Student: The target is a GP-PDE domain-containing protein from Eubacteriales: MRIWAHRGCSLRFPENTLTAFEAASKIEGLAGIELDVQFTSDKEIVVCHDEKVDRTTDGIGKIQSFSLKELKKLKIAMPDNSFTSIPTIREVLDLLESRLREGLLLNIELKTNIIRYQGLEQKLLAEIERRGLNESIVYSSFWSDSVKLVKEINPAAKTGMLAGILSECMRWAERNNADALHPHISGLDLSPDVLAGKVVRVWNSEPLFPEKPWKQPLELARLSALGVTDVFTNEPERYLQHG

The starting design is a 94-residue minibinder: VFRLDDDFDFDDFARRYGLSRDIREIVQKFYRYLLLFAEDNDLDAEQVYNQLDLFIVSVRIHGVSAGSLDFILEFLARLFGVDVDEVRRALDER

A model of the two together, with the target as the first chain:
């Protein structure tokens, strides 16, 4: 079972922050880190899950309504009473570059299913190509056309198709050539025999109500028996305890 | 009642998702409110699909309580990035 840090070490540190990513990068045996990207009003790529800043910062409003300069003024409270800001994808890539070149993976979710950010896929793939990091990145989306567009821009890009159930991940992946299936843990509706050789990365988050999370521990042996190859978790430390 | 893109087929969607009778009733209730609220938002079939898919995840996490009017209105509010009072006003005007 491969373990991914969902929005970094997001149980210990604020989600989708450089601190959460840095903490995740230090975990031995971690397969990768997952994060979410969106556009600012001036088309800078920033790392934030919600379309609005309200839950994670001291600000109010949609990401797409802020310039990067305005967005950087918003404060994210840290456990030690210091503050940080919403990162750019460039800051994350700068932080993680050495680990990505050593085999750590980065799953970048394109948040294109609620707000269709024109040009996001193109700009992101150009930045990854410029850095020579293509082999370290997985691109995922709930929006099938984003997954398809990533493959059209770079046929060698690795992609994951997000959906609430595994059979729908597979149905869309047949149409958009996604390499991996990213179902919700509650939606494992296919037998392991159908999944032979496929990469299946499960998520367990609540899509719109983060205050009401899925609280059950991951039963990794059971998930493996169901054909799951990878899990996204807010607490990768819980599942990668090595002396 | 405002209709979305005619390409979306709820009965086919529910069949592909394997919805039990009780879950199908809850999802169909959300779908009707989505159609009413979306009248001014011009959703296509893939957007309707995606929003129903996300709602089903919430139903699986929360059970039948996701079928309450309050939960459905809050789900729509979060989905569209507006206050729940705005959702309620928009639906009351119809």
């Amino acid at each position: 079972m491969r373990i991914w840090a969902h929005r970094g070490c997001s149980l210990r540190f604020p989600e989708n922050t450089l601190t959460a990513f840095e903490a995740a990068s230090k975990i031995e045996g971690l397969a990768g880190i997952e994060l979410d990207v969106q556009f600012t009003s001036d088309k800078e790529i920033v790392v934030c899950h919600d379309e609005k800043v309200d839950r994670t910062t001291d600000g109010i409003g949609k990401i797409q309504s802020f310039s990067l300069k305005e967005l950087k003024k918003l404060k994210i409270a840290m456990p030690d009473n210091s503050f940080t800001s919403i990162p750019t994808i460039r800051e994350v890539l700068d932080l993680l570059e050495s680990r990505l070149r050593e085999g750590l993976l980065l799953n970048i979710e394109l948040k294109t299913n609620i707000i269709r950010y024109q040009g996001l896929e193109q700009k992101l793939l150009a930045e990854i190509e410029r850095r020579g990091l293509n082999e370290s990145i997985v691109y995922s989306s709930f929006w099938s056309d984003s997954v398809k567009l990533v493959k059209e821009i770079n046929p060698a890009a690795k992609t994951g198709m997000l959906a609430g159930i595994l059979s729908e991940c597979m149905r869309w992946a047949e149409r958009n050539n996604a390499d991996a299936l990213h179902p919700h843990i509650s939606g494992l509706d296919l037998s392991p025999d159908v999944l032979a050789g496929k990469v299946v990365r499960v998520w367990n988050s609540e899509p719109l109500f983060p205050e009401k999370p899925w609280k059950q521990p991951l039963e990794l042996a059971r998930l493996s028996a169901l054909g799951v190859t990878d899990v996204f978790t807010n607490e990768p430390e819980r599942y990668l305890q090595h002396g | 009642v405002f209709r979305l893109d005619d390409d979306f087929d709820f009965d086919d969607f529910a069949r592909r998702y394997g919805l039990s009778r009780d879950i199908r009733e809850i999802v169909q209730k959300f779908y009707r409110y989505l159609l009413l609220f979306a009248e001014d938002n011009d959703l296509d079939a893939e957007q309707v699909y995606n929003q129903l898919d996300l709602f089903i995840v919430s139903v699986r996490i929360h059970g039948v309580s996701a079928g309450s009017l309050d939960f459905i209105l809050e789900f729509l509010a979060r989905l569209f990035g507006v206050d729940v009072d705005e959702v309620r006003r928009a639906l009351d005007e119809r």

How does it sit?

Tutor: Every structure and outcome here comes from computation, with nothing measured in an experiment. The binder lies mainly on its third helix. Its Leu54, Val57 and Ile61 cover target Phe142, His184, Pro207 and Trp214, while its Ser58 and His62 hydrogen-bond to target Glu206. From helix 1, binder Arg16 forms a salt bridge with target Glu168, and helix 4 rests against target Ile114 and Leu208. Each variant is compared with the parent sequence, the best design so far.

Student: Would His62→Asn + Gly63→Val be expected to raise or lower binding?

Tutor: Lower it, most likely. Binder Asn62 keeps the hydrogen bond to target Glu206 but loses the ring's packing against it. Binder loop position 63 makes no lasting contact either way, though valine may restrict a turn that glycine allows. Either substitution could be responsible.

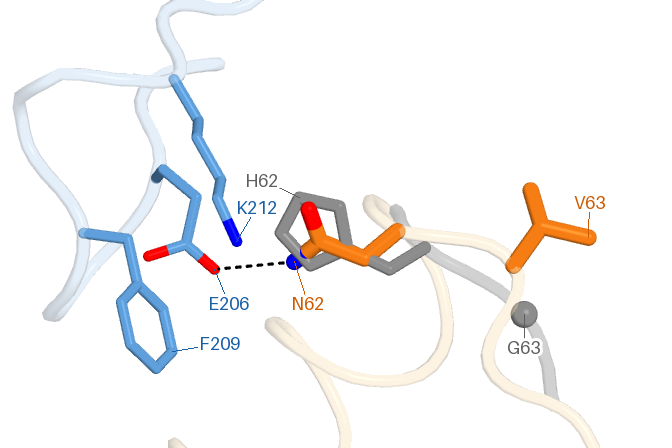
His62→Asn + Gly63→Val near target Glu206, with old side chains gray, new ones orange and target residues blue. The close-ups each come from a single predicted structure, whose polar contacts are dashed; some don't hold up in repeat predictions, and the text doesn't count them.

Student: Does Glu25→Arg + Glu46→Gln tend to improve or spoil binding?

Tutor: It is predicted to spoil it badly. Binder position 25, in helix 2, stays off the target. In helix 3, binder Gln46 still touches target Trp143 and replaces a like-charge pairing with target Asp145 by a hydrogen bond to its backbone. That looks favorable, so the contacts don't explain the drop.

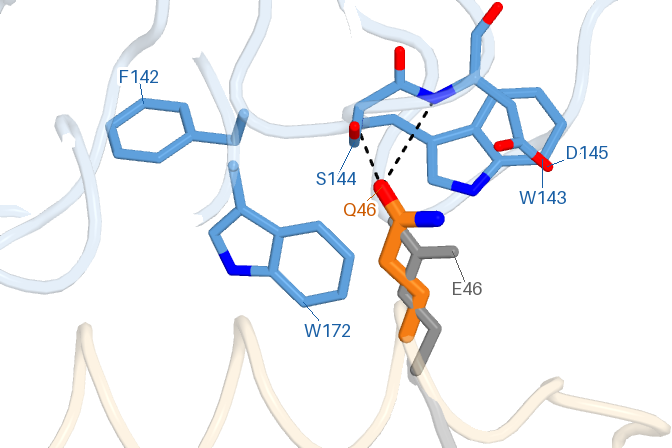
Glu46→Gln beside target Trp143, Ser144, Asp145 and Trp172.

Student: Where does Gln47→Arg + Arg94→Gln stand relative to the parent sequence?

Tutor: Behind it, as modelled. Binder Arg47 newly reaches from helix 3 to target Thr112, Asn113 and Trp143, but its positive charge lands near target Arg116, which may outweigh those gains. Binder Tyr49 also stops packing against target Glu168. The binder's terminal position 94 has no stable contact before or after.

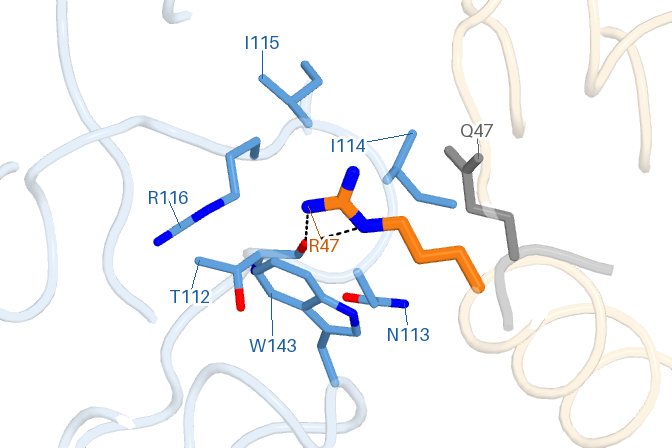
Gln47→Arg among target Thr112, Asn113, Arg116 and Trp143.

Student: Give me a call on Asp42→Glu + Glu46→Gln: keep, cut or indifferent?

Tutor: Cut; predicted binding worsens. Binder loop position 42 stays out of contact, and Gln46 retains target Trp143 but loses the bond to target Ser144's backbone. The binder shifts, bringing helix 2 onto target Leu208 and Phe209 while helix 1 loses contacts, including its salt bridge. Which substitution drives this is unclear.

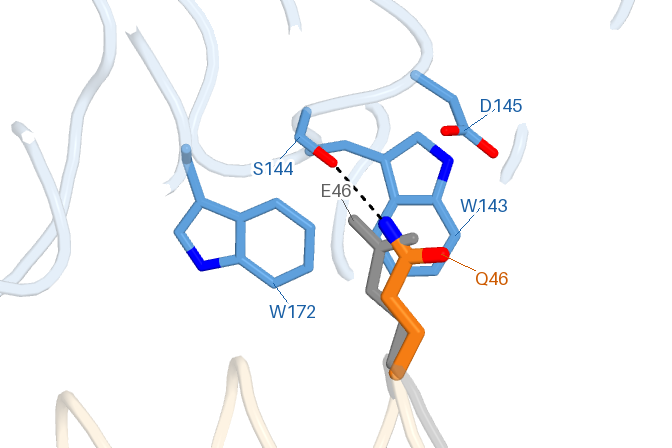
Glu46→Gln with target Trp143, Ser144 and Asp145.

Student: Would Glu46→Gln + Ile61→Leu tighten or loosen the grip?

Tutor: Loosen it greatly, by prediction. Binder Gln46 lies against target Trp143 and Trp172 without the bond to target Ser144. Along helix 3, binder Leu61 misses target Trp214, and binder Arg60 leaves target Ser186. Leucine's different branching may fit poorly, though its effect isn't isolated.

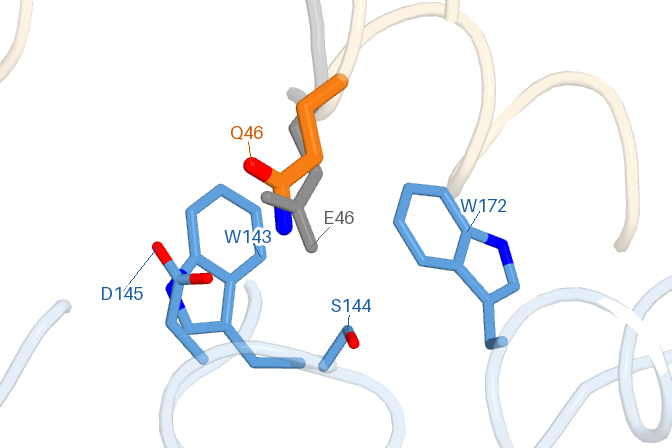
Glu46→Gln alongside target Trp143 and Trp172.

Student: Does Leu54→Glu + Val57→Ala leave the target bound more firmly?

Tutor: No, much less firmly in the prediction, which cannot place the binder reliably. In the parent sequence these helix 3 residues cover target Phe142, Gly164, His184 and Pro207. Burying a charge while shrinking a neighbor plausibly undermines this largely nonpolar patch.

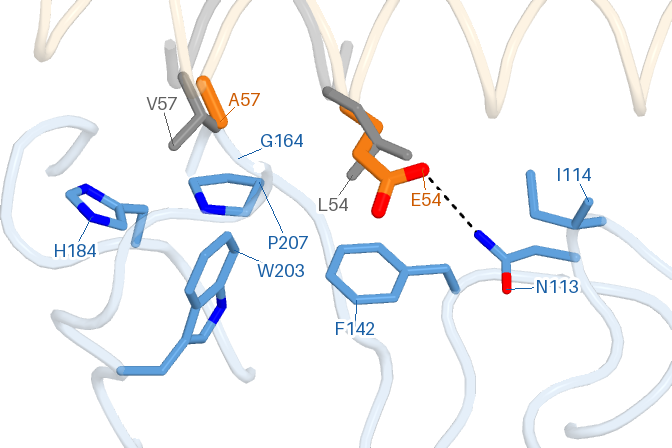
Leu54→Glu + Val57→Ala with target Phe142, His184 and Pro207.

Student: Should Arg16→Gly + Phe71→Leu raise or lower binding?

Tutor: Neither; it is expected to stay about the same. Binder Gly16 gives up the salt bridge to target Glu168 but also escapes the like charge of target Arg171. In helix 4, binder position 71 grazes target Leu208 instead of Phe209. New bonds from binder Asp53 and Arg78 to the target backbone may offset the losses.

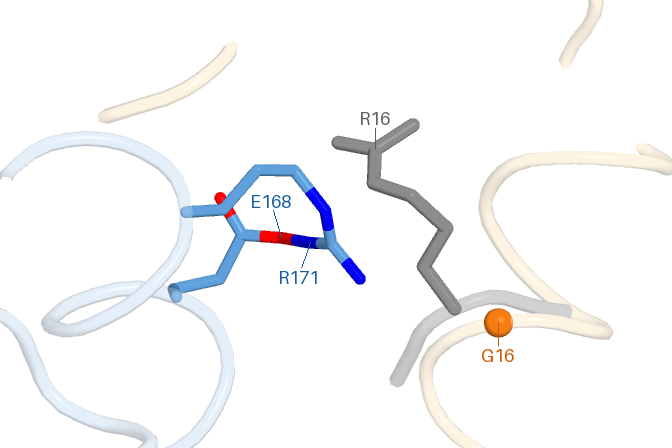
Arg16→Gly near target Glu168 and Arg171.

Student: Does Asn41→Gly + His62→Asn improve binding or spoil it?

Tutor: It spoils the computed binding. Binder Asn62 again bonds to target Glu206 without histidine's packing, and binder loop position 41 stays clear of the target. The pose moves, gaining helix 2 contacts at helix 1's expense. Glycine may loosen the loop, but the causes can't be separated.

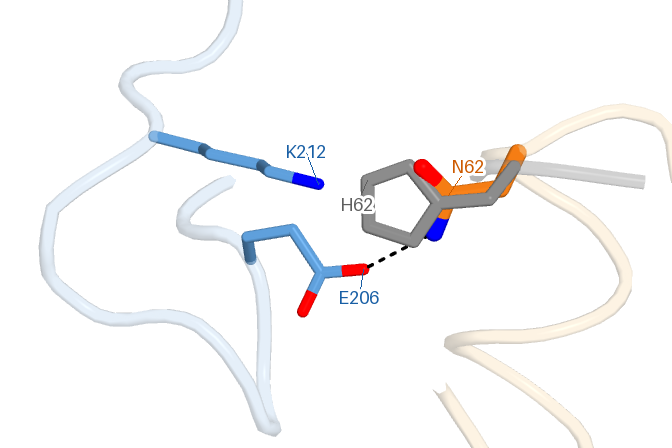
His62→Asn beside target Glu206 and Lys212.

Student: Where does the Phe75→Met + Leu79→Met variant stand?

Tutor: Behind the parent sequence in predicted binding. In helix 4, binder Met75 keeps target Leu208 and adds Phe209, but binder Met79 only brushes target Ile114, where leucine sat snugly. Binder Arg78 also loses its packing on target Leu208. Flexible methionines may make a less settled surface.

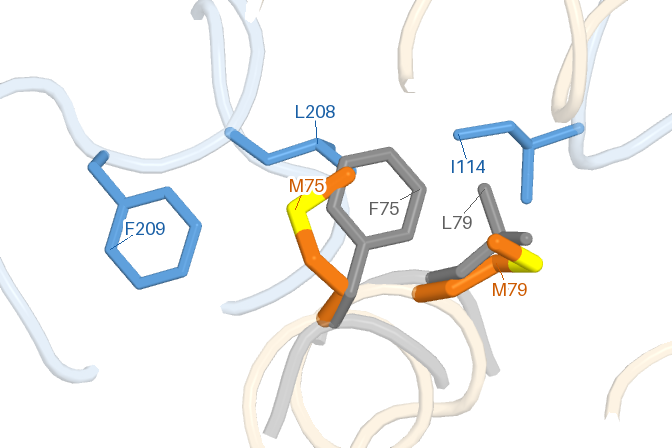
Phe75→Met + Leu79→Met with target Ile114, Leu208 and Phe209.

Student: Keep, cut or indifferent on Val57→Ala + Phe71→Leu?

Tutor: Cut; modelled binding worsens. Binder Val57 nestles against target Gly164, His184 and Pro207, a patch alanine hardly reaches. Binder Leu71 now rests on target Phe209. Since Phe71→Leu also appears in a neutral variant, the lost valine bulk is the likelier cause.

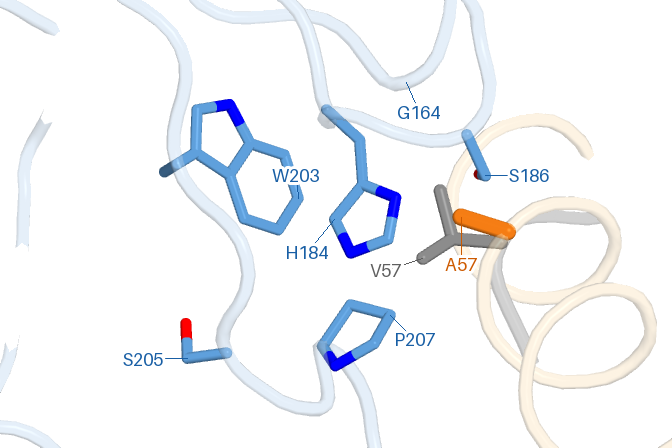
Val57→Ala facing target Gly164, His184 and Pro207.

Student: Would Asn50→Gln + Phe71→Gln tighten or loosen the hold?

Tutor: Loosen it, as computed. In helix 3, the longer binder Gln50 trades target Asn113 for Phe142, and neighboring binder Tyr49 loses target Glu168 and Trp172. Binder Gln71 only skims target Phe209 and Lys212. The tyrosine's lost contacts may matter, as may removing a hydrophobic ring from helix 4.

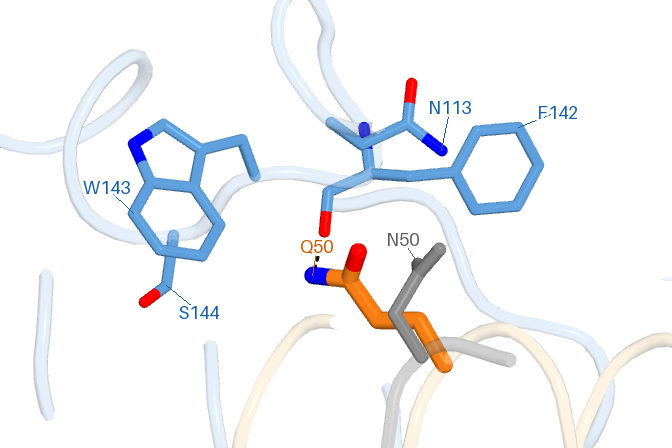
Asn50→Gln near target Asn113 and Phe142.

Student: Is the target held more firmly with Asp53→Arg + Arg78→Lys?

Tutor: No, far less firmly, by prediction. Binder Arg53 gains a salt bridge to target Glu168 but abandons aspartate's bond to the backbone of target Gly164. Binder Lys78 loses arginine's hold on target Leu208, and the pose shifts. A long side chain may not fit where helix 3 runs close to the target backbone, though both substitutions could contribute.

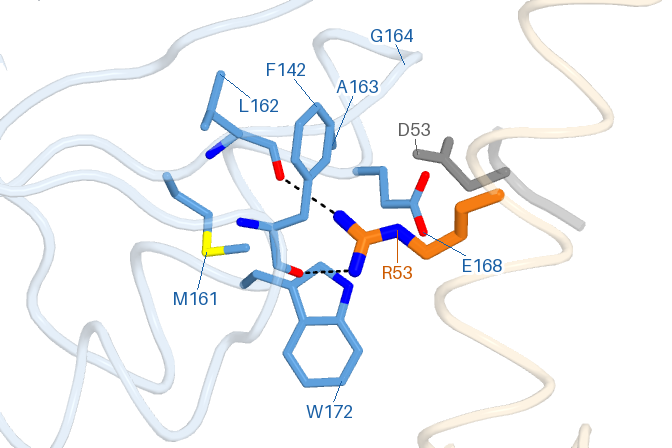
Asp53→Arg with target Ala163, Gly164 and Glu168.

Student: Would Phe37→Gln + Asp42→Glu be expected to raise or lower binding?

Tutor: Raise it, most likely, so this becomes the parent sequence. In helix 2, binder Phe37 has no lasting contact, whereas Gln37 hydrogen-bonds to target Asn113's backbone and leans on target Ile114. Binder Glu42 remains off the interface. The binder shifts, setting its Ile26 and Lys29 on target Phe209 and giving up helix 1 contacts. Similar shifts accompany losing variants, so the glutamine's new bond may be the difference, although it isn't tested alone.

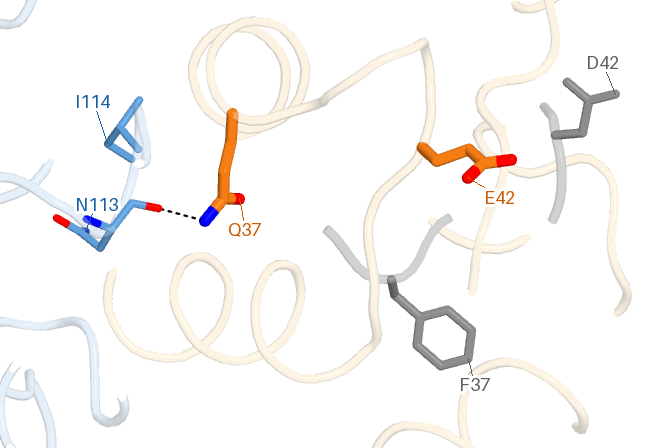
Phe37→Gln + Asp42→Glu with target Asn113 and Ile114, the old binder overlaid on the new pose.

Student: Does His62→Asn + Arg94→Gln tend to improve or spoil binding?

Tutor: It improves predicted binding, and both substitutions join the parent sequence. In the shifted pose, binder Arg94 pairs with target Glu168 but sits near positive target Arg171. Neutral Gln94 drops both interactions, and its backbone bonds to target Arg171 and Arg175. Binder Asn62 keeps the bond to target Glu206, where histidine now has no packing to lose. Both substitutions appear in earlier losing variants; their changed surroundings may explain the reversal.

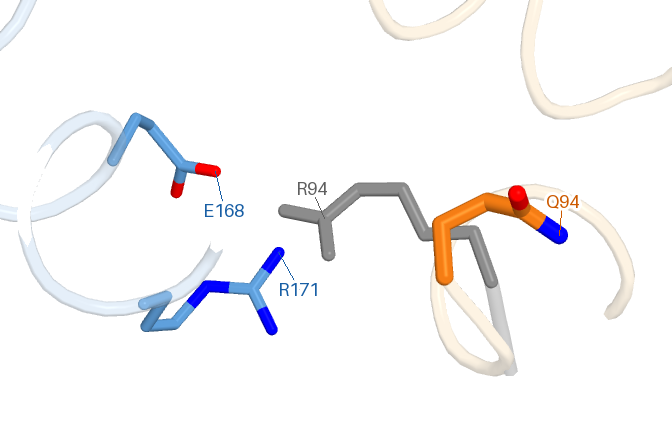
Arg94→Gln near target Glu168 and Arg171.

Student: Where does Tyr33→Phe + Asn50→Gln stand against this parent sequence?

Tutor: About level, as modelled. In helix 2, binder Phe33 touches target Ile114 and Leu208 just as tyrosine does, suggesting the hydroxyl is dispensable. Binder Gln50 loses the bond to target Phe142's backbone and the packing on target Trp143, with no evident net cost for the pair.

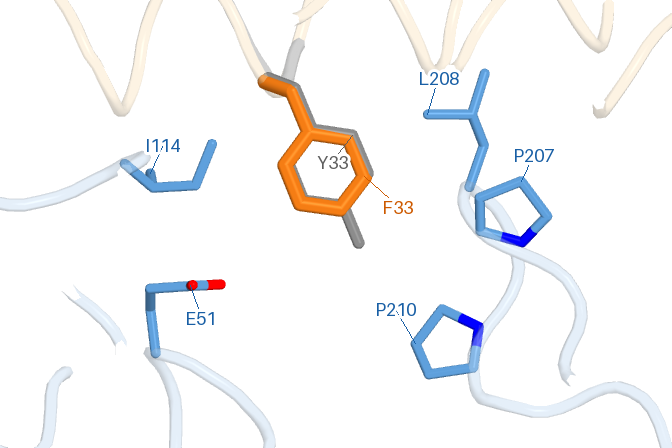
Tyr33→Phe beside target Ile114 and Leu208.

Student: Your call on Glu46→Gln + Arg78→Asp?

Tutor: Indifferent; computed binding is flat. Binder Gln46 keeps target Trp143, loses target Trp172 and removes the like charge near target Asp145, perhaps an even trade. Binder Arg78 no longer engages the target, nor does aspartate, which may be why the charge reversal is tolerated.

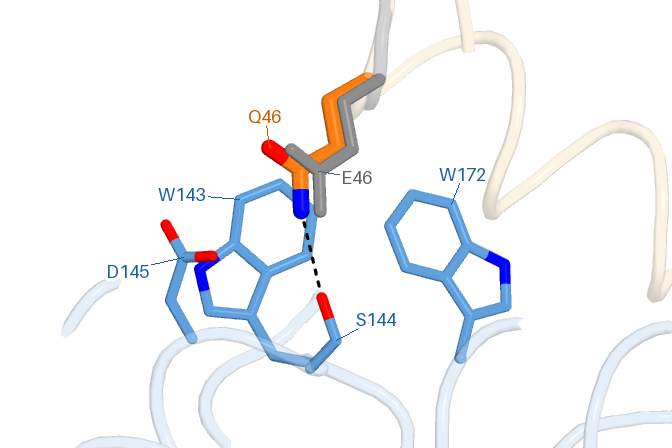
Glu46→Gln near target Trp143, Asp145 and Trp172.

Student: Would Asp40→Gln + Glu46→Gln tighten or loosen the grip?

Tutor: Neither, the prediction suggests. Binder loop position 40 stays off the target. Binder Gln46 keeps target Trp143 and Trp172 and adds a hydrogen bond to target Ser144. That bond may merely replace one to water.

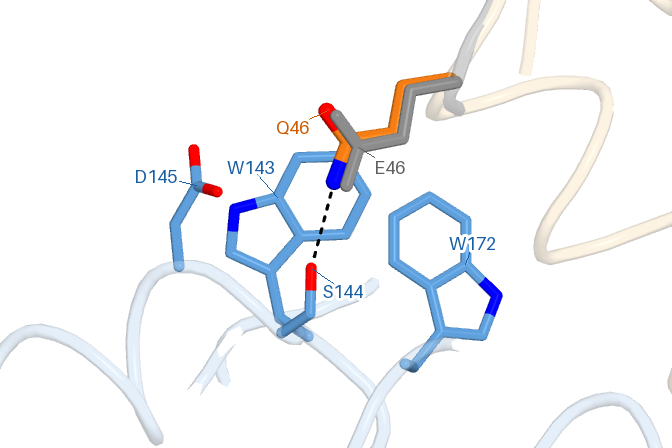
Glu46→Gln among target Trp143, Ser144 and Trp172.

Student: Does Phe55→Tyr + Arg60→Ile leave the target bound more firmly?

Tutor: No, it is expected to be held far less firmly. In helix 3, binder Tyr55 loses phenylalanine's contact with target Leu208, and binder Ile60 cannot reproduce arginine's hydrogen bond to target Ser186's backbone. The salt bridge from binder Lys29 to target Glu211 also goes. A hydroxyl in a nonpolar spot and a missing donor could each be costly.

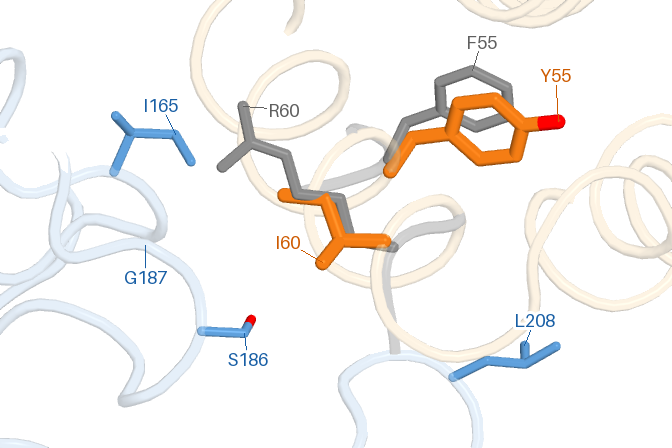
Phe55→Tyr + Arg60→Ile with target Ser186 and Leu208.

Student: Which design comes out best, and what does this target want?

Tutor: The best carries Phe37→Gln + Asp42→Glu + His62→Asn + Arg94→Gln. It is predicted to bind better than the start, with a confidently modelled interface: VFRLDDDFDFDDFARRYGLSRDIREIVQKFYRYLLLQAEDNELDAEQVYNQLDLFIVSVRINGVSAGSLDFILEFLARLFGVDVDEVRRALDEQ

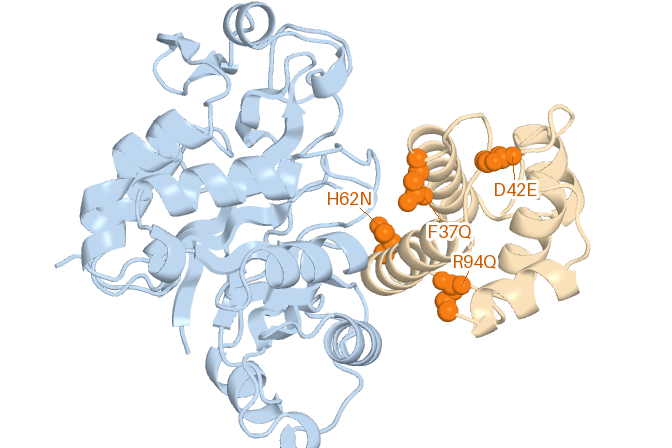
The whole final complex, with the target pale blue, the binder pale orange and side chains that differ from the start as orange spheres.

Tutor: The predictions favor a hydrophobic center on helix 3, with binder Leu54, Phe55, Val57 and Ile61 covering target Phe142, His184, Pro207, Leu208 and Trp214. Around it they favor hydrogen bonding: binder Asp53 and Arg60 to the target backbone, binder Ser58 and Asn62 to target Glu206, and binder Tyr49 to target Glu168 and Arg171.

On helix 2, they favor binder Ile26 against target Phe209, binder Lys29 opposite target Glu211, an aromatic ring at binder position 33, and a glutamine at 37 that reaches target Asn113's backbone. In this pose, a neutral binder residue 94 seems to suit the nearby target arginines.

They argue against shrinking, charging or reshaping the hydrophobic center, and against arginine at binder positions 47 or 53, while neutralizing binder Glu46 brings no gain in any pairing tried. These lessons are inferred from paired substitutions, and may change when the pose does.